Engineer: The site on this HTH HARE-type domain-containing protein is largely helical and rich in charged and polar side chains. A binder has to cover those groups while making up for the water it strips from them. Ours is a nanobody, and both chains are numbered sequentially, with no antibody numbering scheme.

The target is: MIEEKILTEHPLGKSGKNISRHKYETIRQAMTEALRNKELTHTELMNQLNESLKGKFPDNISWYAETVKLDLEARKIIQRTDSKPQKYRLK

The starting nanobody is: EVQLVESGGGLVQAGGSLRLSCAASGFTVRLSTMYWYRQAPGKQRVVVASIFTFDEIKYSNSVKGRFTISRDNAKNTVYLQMNSLKPEDTAVYYCARLKFLSTGKELHWGQGTQVTVSS

Co-folded model of the target and the binder:
């Protein structure tokens, strides 16, 4: 089976990561669902993704979540808030 | 709870136009891959138009140039503008959302809306 890849973006223009399209979309879907109508800190977001994907995701959830989070920031799909502690929300 | 509600179907003469709507709730249309499928009498459900994340759009050859998929993110709604309708476009039209699973994909379907094109 041909595995489609996607090159992720980085908000500072640094090199992205070339990862499985399916893993990218799985994480992106979970992340955007977690942020639907709410704001979460980094820790809260990672905890929610780990909980929803535990035992279901065939790779390192935290690494992929951080990679996809940077990509979504670069694409202006999510943004950081001015709150303390800092949170993330859908743009 | 994910819901997709199609509307705008009806009876139209060949050469006419219809605009289908798919009102979505429970997820964000802007951030999702969305499809229009159709099922003609006695046939399997087939895709006619797709709008992917980052706004890439694809059409089946049978509708290319006549149908236009679009979305209104503020209304969380997907549209299918159908022009130059032909009797062979007669079908139940379904809106669908692609959901990613850990090892695969599935589609969430609306109830469908009937389009009938008379000659």
């Amino acid at each position: 089976m041909i595995e489609e890849k996607i090159l992720t973006e980085h908000p500072l223009g640094k090199s992205g990561k070339n990862i499985s399209r399916h893993k990218y979309e799985t994480i992106r879907q979970a992340m955007t669902e977690a942020l639907r109508n709410k704001e979460l800190t980094h820790t809260e977001l990672m905890n929610q993704l780990n909980e929803s994907l535990k035992g279901k995701f065939p790779d390192n959830i935290s690494w992929y979540a951080e990679t996809v989070k940077l990509d979504l920031e670069a694409r202006k799909i999510i943004q950081r808030t001015d709150s303390k502690p800092q949170k993330y929300r859908l743009k | 709870e994910v819901q997709l509600v199609e509307s705008g179907g009806g009876l139209v003469q060949a050469g006419g136009s219809l605009r289908l709507s798919c009102a979505a709730s429970g997820f964000t249309v802007r951030l999702s891959t969305m499809y229009w499928y159709r099922q003609a009498p006695g046939k399997q459900r087939v895709v006619v138009a797709s709008i992917f994340t980052f706004d890439e759009i694809k059409y089946s050859n049978s509708v290319k140039g006549r149908f236009t998929i679009s979305r209104d993110n503020a209304k969380n709604t997907v549209y299918l503008q159908m022009n130059s309708l032909k009797p062979e476009d007669t079908a139940v039209y379904y809106c669908a959302r692609l959901k990613f699973l850990s090892t695969g994909k599935e589609l969430h379907w609306g109830q469908g809306t009937q389009v009938t094109v008379s000659s």

Analyst: All structures and outcomes here are computed predictions, not measurements. In the binder's CDR1, R30 hydrogen-bonds to target K91, and L31 rests on T32 and L90. In CDR2, T53 lies against target R28, and F54 against R75 and I77. In CDR3, R97 forms a salt bridge with target E33, while the stretch from F100 to K105 gathers around target H22. Each mutant is built on the template, meaning the best design so far.

Engineer: Does the G26A/F100A mutant bind more tightly than the starting template?

Analyst: No, it is predicted to bind far less tightly. In the template, binder G26 grazes target R36, while F100 lays its ring against target H22 and E25 and hydrogen-bonds to Q29 through its backbone. The mutant has no reliable bound structure. Losing the ring is a plausible cause, but the two replacements cannot be separated.

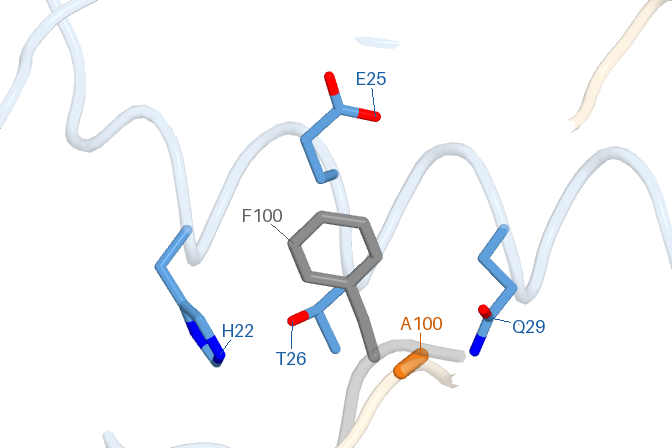
F100A, laid onto the template's pose, with the old side chain gray, the new one orange, and target H22, E25, T26 and Q29 blue. Each close-up shows one of several predicted models, with close polar atoms joined by dashes; a bond that most other predictions lack is treated as absent in the text.

Engineer: Could F100R boost affinity?

Analyst: No, predicted binding drops sharply. Arginine might seem a partner for target E25, but it trades a nonpolar ring for a long, charged chain that is costly to bury. That reason is an inference, since the mutant cannot be placed on the target with confidence.

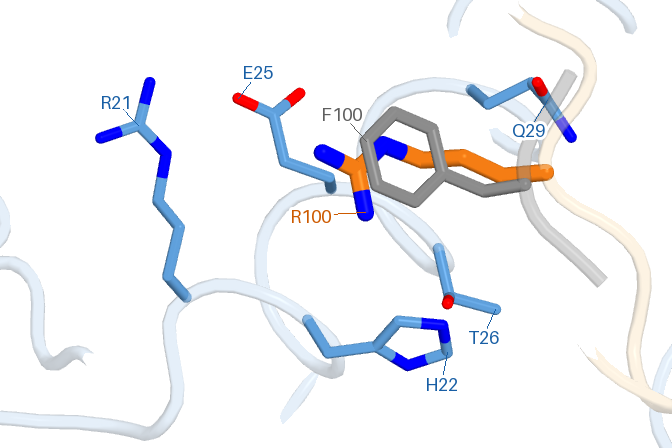
F100R, laid onto the template's pose, with target R21, H22, E25, T26 and Q29.

Engineer: With G104A, would the complex be more or less stable?

Analyst: Much less stable, by prediction. Binder G104 hydrogen-bonds through its backbone to target H22, and with alanine no dependable complex emerges. Glycine allows tight turns and close approaches, so even one methyl group may distort or crowd this part of CDR3.

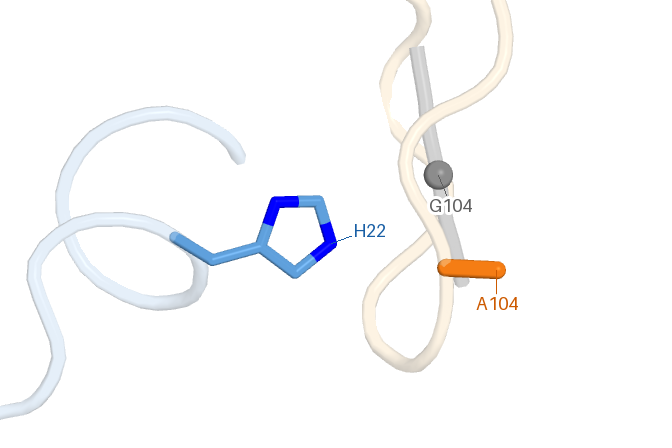
G104A beside target H22.

Engineer: Does R30D tighten binding?

Analyst: No, modelled binding is far weaker. Binder R30 donates a hydrogen bond to the backbone of target K91. Aspartate is shorter, oppositely charged and has no side-chain donor, so it probably cannot keep that link. Where the mutant would sit is uncertain.

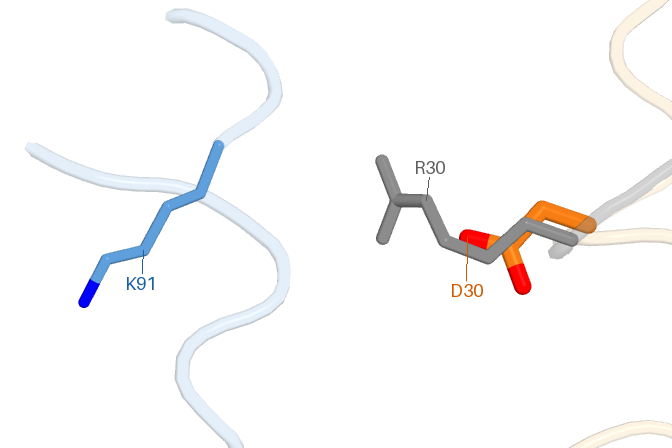
R30D beside target K91.

Engineer: Could R97Y/F100R strengthen the interaction?

Analyst: No, it is expected to weaken it greatly, and no convincing pose results. Tyrosine cannot form the salt bridge from binder R97 to target E33, and the F100 ring is gone too. F100R already does very poorly alone, so the effect of R97Y remains unknown.

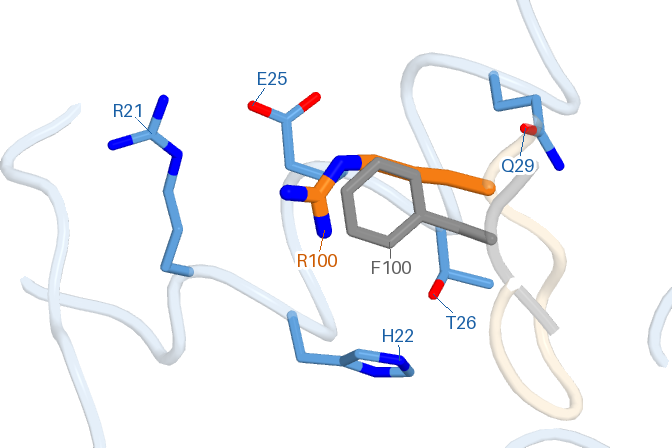
F100R from R97Y/F100R, laid onto the template's pose, with target R21, H22, E25, T26 and Q29.

Engineer: Would F100Q make the complex more or less stable?

Analyst: Far less stable in the prediction. Glutamine is neutral, which suggests that charge is not the whole trouble with arginine. There are no trustworthy new contacts to inspect, but a flexible amide is probably a poor substitute for a flat ring against target H22 and E25.

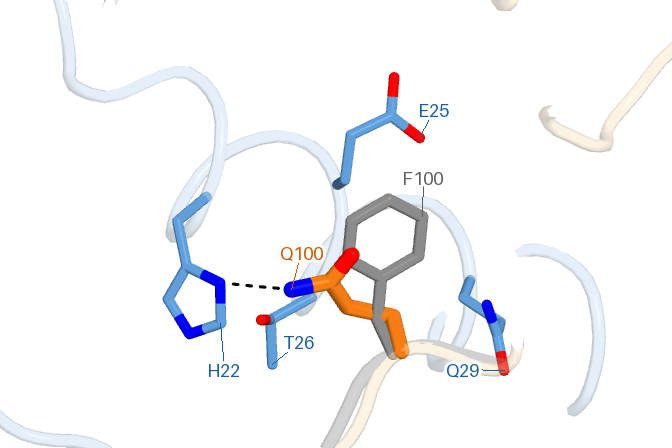
F100Q with target H22, E25, T26 and Q29.

Engineer: Does the F100L mutant hold the target more tightly?

Analyst: No, its computed binding is much weaker, and its position is unresolved. Leucine is hydrophobic, but branched where phenylalanine is flat. The surface formed by target H22 and E25 apparently needs more than a greasy side chain.

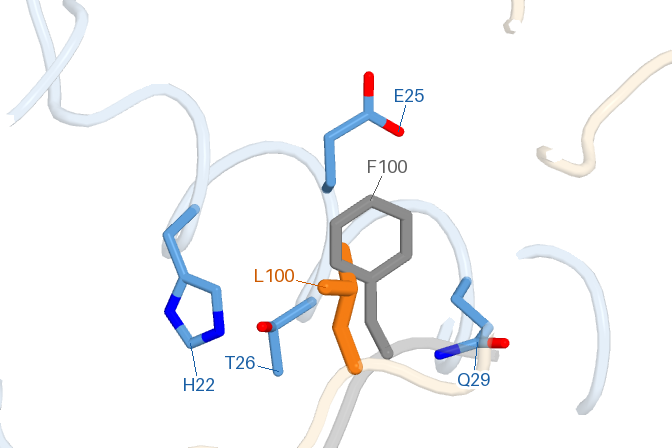
F100L with target H22, E25, T26 and Q29.

Engineer: Could F100T raise affinity?

Analyst: No, predicted affinity falls steeply, again without a credible complex. Threonine is probably too short to cover target H22 and E25. Its branch next to the backbone might also disturb the hydrogen bond to target Q29.

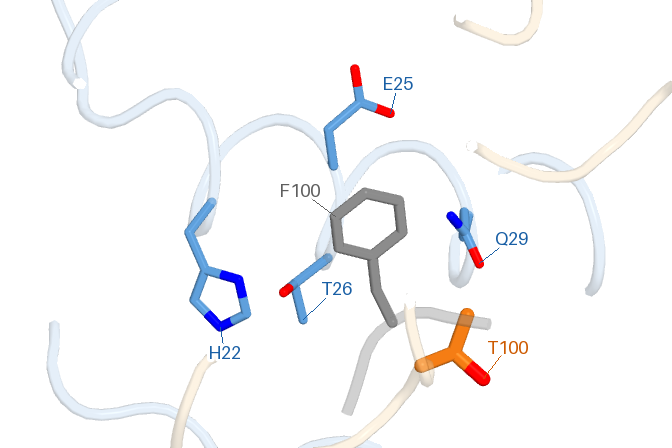
F100T with target H22, E25, T26 and Q29.

Engineer: If L31Q goes into CDR1, does the complex gain or lose stability?

Analyst: It is predicted to lose a great deal, so the starting design remains the template. Binder L31 nestles against target T32 and L90, with a backbone hydrogen bond to R28. The mutant cannot be positioned reliably, but a polar amide probably pays to shed water at this nonpolar patch and gets little back.

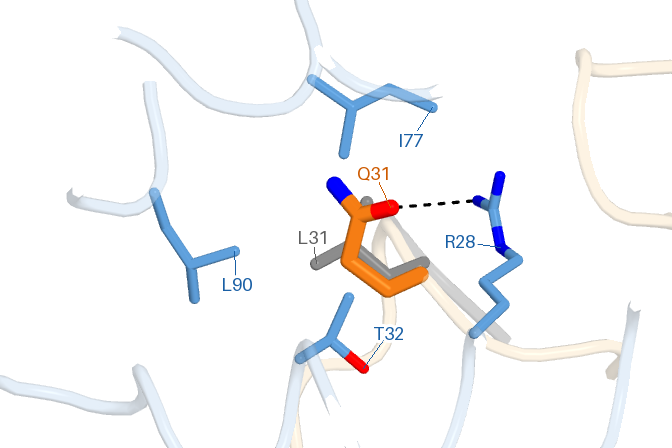
L31Q with target R28, T32, I77 and L90.

Engineer: Does S102P give tighter binding?

Analyst: Yes, predicted binding is tighter, and this mutant becomes the template. Binder S102 touches target K56 and hydrogen-bonds to its backbone. Proline keeps the touch and gives up the bond. Meanwhile, binder L101 gains a backbone hydrogen bond to target T26, and binder T103 settles against target P58. Proline restricts the backbone, so it may hold CDR3 in a shape that helps its neighbours reach the target.

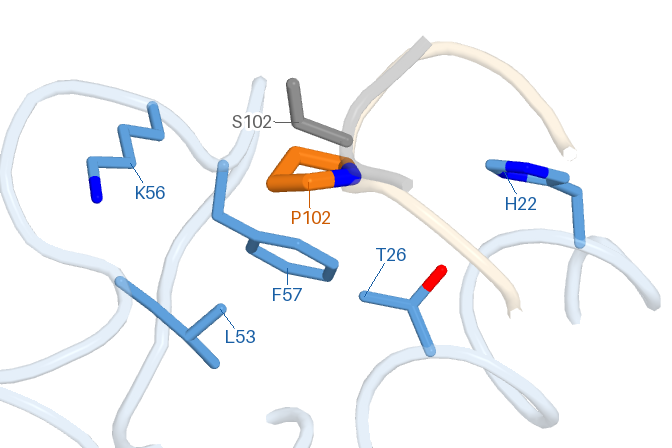
S102P with target H22, T26, L53, K56 and F57.

Engineer: Could adding F54L boost affinity?

Analyst: Yes, it is expected to, and the template now carries F54L/S102P. In the S102P design, binder F54 lies against target Y24 and R75. Leucine keeps only the R75 contact, but neighbouring binder T53 gains packing against target E25. The smaller side chain may let CDR2 seat more snugly against that helix.

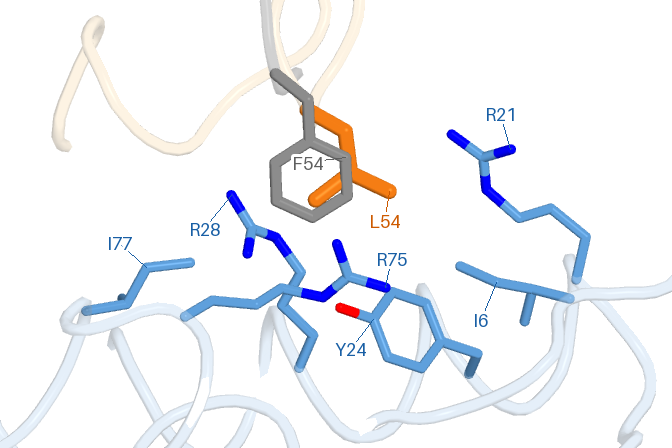
F54L with target I6, R21, Y24, R28, R75 and I77.

Engineer: Would the complex be more or less stable with F100Y?

Analyst: About equally stable as modelled, so the template keeps F100. Tyrosine preserves the packing against target H22 and E25 and the backbone hydrogen bond to Q29. The ring seems to do the work, with no evident benefit from the hydroxyl.

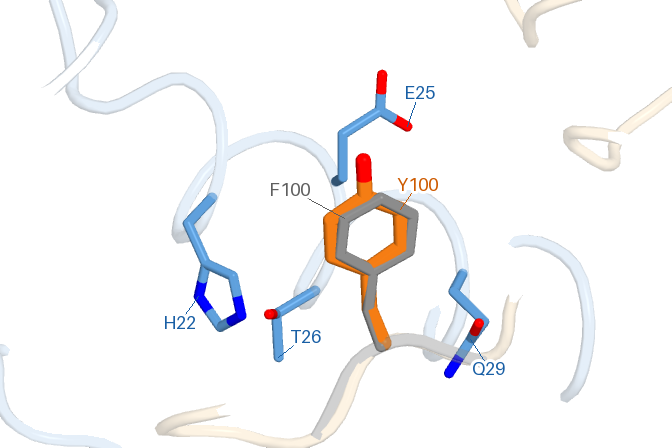
F100Y with target H22, E25, T26 and Q29.

Engineer: Does T53V/F100Y bind more tightly than the template?

Analyst: No, less tightly, according to the prediction. Y100 keeps the contacts of F100. Binder T53 packs against target E25 and R28 and hydrogen-bonds to E25, whereas valine retains only the R28 contact. Since F100Y alone is neutral on this template, T53V is the likely cause. Valine has nearly the shape of threonine but no hydroxyl to offer the carboxylate.

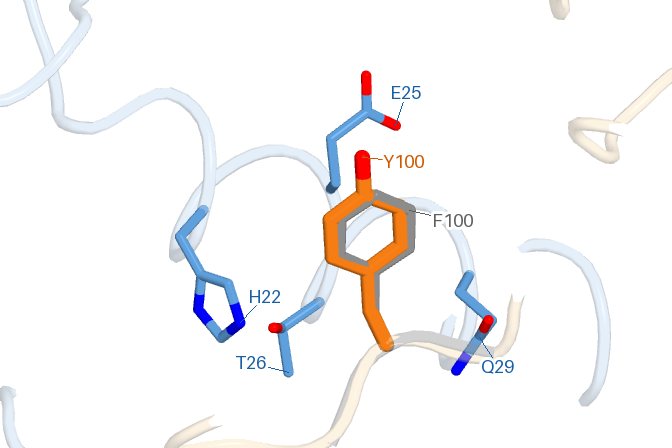
F100Y from T53V/F100Y, with target H22, E25, T26 and Q29.

Engineer: Could F100H improve binding?

Analyst: No, it reduces predicted binding. Histidine keeps the contacts with target E25 and Q29 but no longer rests on H22. Binder G104 and K105 also lose their hold on target H22, although binder P102 gains a backbone hydrogen bond to it. The smaller, more polar ring seems to support this arrangement of CDR3 less well.

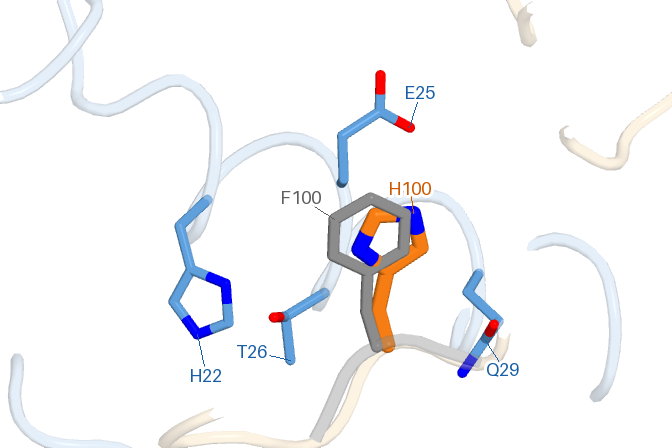
F100H with target H22, E25, T26 and Q29.

Engineer: What would F100W do to the stability of the complex?

Analyst: Computed stability stays about the same, and the template is unchanged. Like phenylalanine, tryptophan covers target H22 and E25 and keeps the backbone bond to Q29. Binder K105 loses its contact with target H22 at no clear net cost, so a larger ring appears to be tolerated.

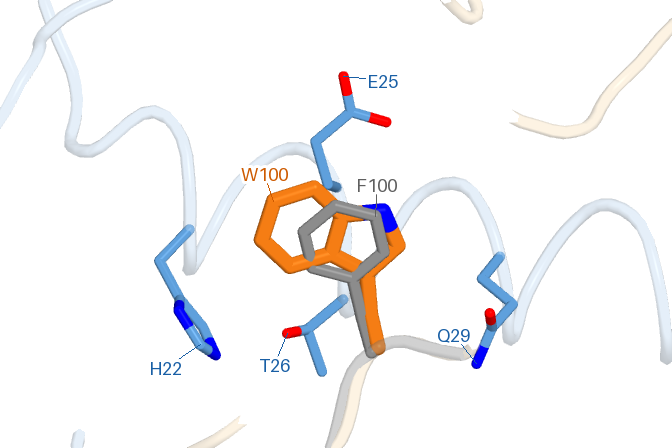
F100W with target H22, E25, T26 and Q29.

Engineer: Does the T28D/F52S mutant bind more tightly?

Analyst: Yes, it is predicted to, and both replacements join the template. Binder T28 only brushes target R36, and aspartate brushes R36 and L90. Binder F52 has no persistent target contact, while serine lightly touches target R21, and binder L54 now packs against R21 too. Aspartate may enjoy the positive charge of R36, and serine may give CDR2 room to adjust. These modest contact changes do not settle the cause, and neither replacement can take the credit alone.

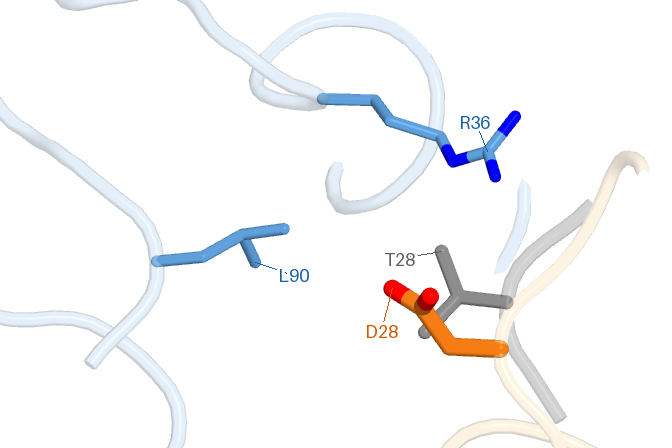
T28D from T28D/F52S, with target R36 and L90.

Engineer: Could F100Y boost affinity on this template?

Analyst: No, predicted binding stays level, and F100 is retained. Tyrosine again meets target H22 and E25 and bonds to Q29 through its backbone, so the two rings look interchangeable in this setting as well.

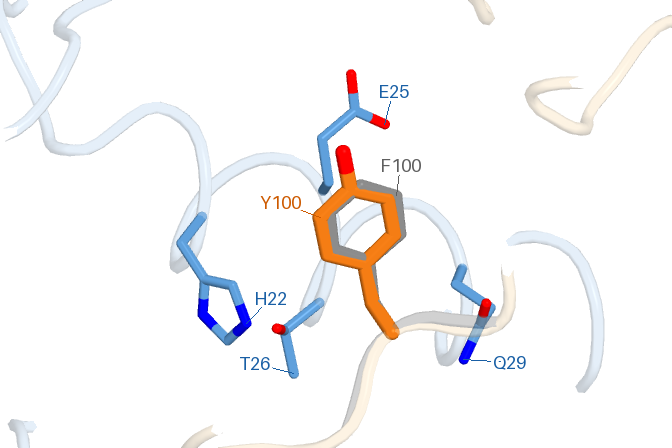
F100Y with target H22, E25, T26 and Q29.

Engineer: Which design ranks highest overall?

Analyst: T28D/F52S/F54L/S102P, which has a confidently modelled interface and is predicted to bind far better than the start.

Its sequence is: EVQLVESGGGLVQAGGSLRLSCAASGFDVRLSTMYWYRQAPGKQRVVVASISTLDEIKYSNSVKGRFTISRDNAKNTVYLQMNSLKPEDTAVYYCARLKFLPTGKELHWGQGTQVTVSS

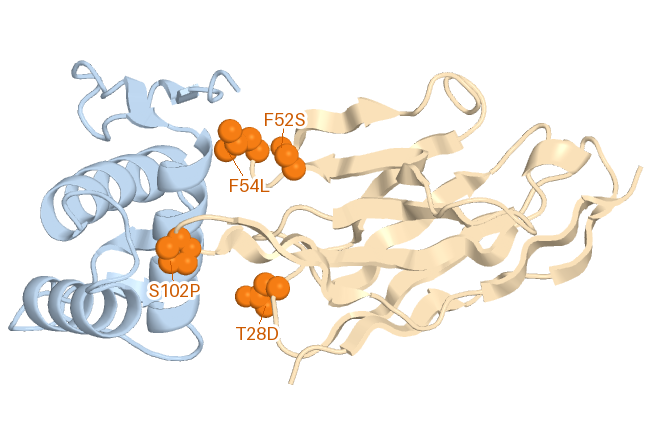
The whole complex, with the target pale blue, the binder pale orange and the T28D/F52S/F54L/S102P side chains as orange spheres.

Engineer: What does this target want from a binder?

Analyst: In CDR3, the predictions favor a broad aromatic ring at position 100 against target H22 and E25, with phenylalanine, tyrosine and tryptophan about equal. They favor proline at 102 beside target K56 and glycine at 104 beside target H22. The best design also keeps the salt bridge from R97 to target E33, though no mutant isolates its value.

In CDR1, they favor arginine at 30 to reach the backbone of target K91, and leucine at 31 for the patch at target T32 and L90. In CDR2, they favor threonine's hydroxyl at 53 for target E25, and leucine over phenylalanine at 54, against target R21 and R75. Binder D28 and S52 are supported only as a pair.

They weigh against non-aromatic side chains or histidine at 100, alanine at 104, aspartate at 30, glutamine at 31 and probably valine at 53. Charged as this surface is, it appears to reward well-fitted nonpolar side chains, with hydrogen bonds placed around them.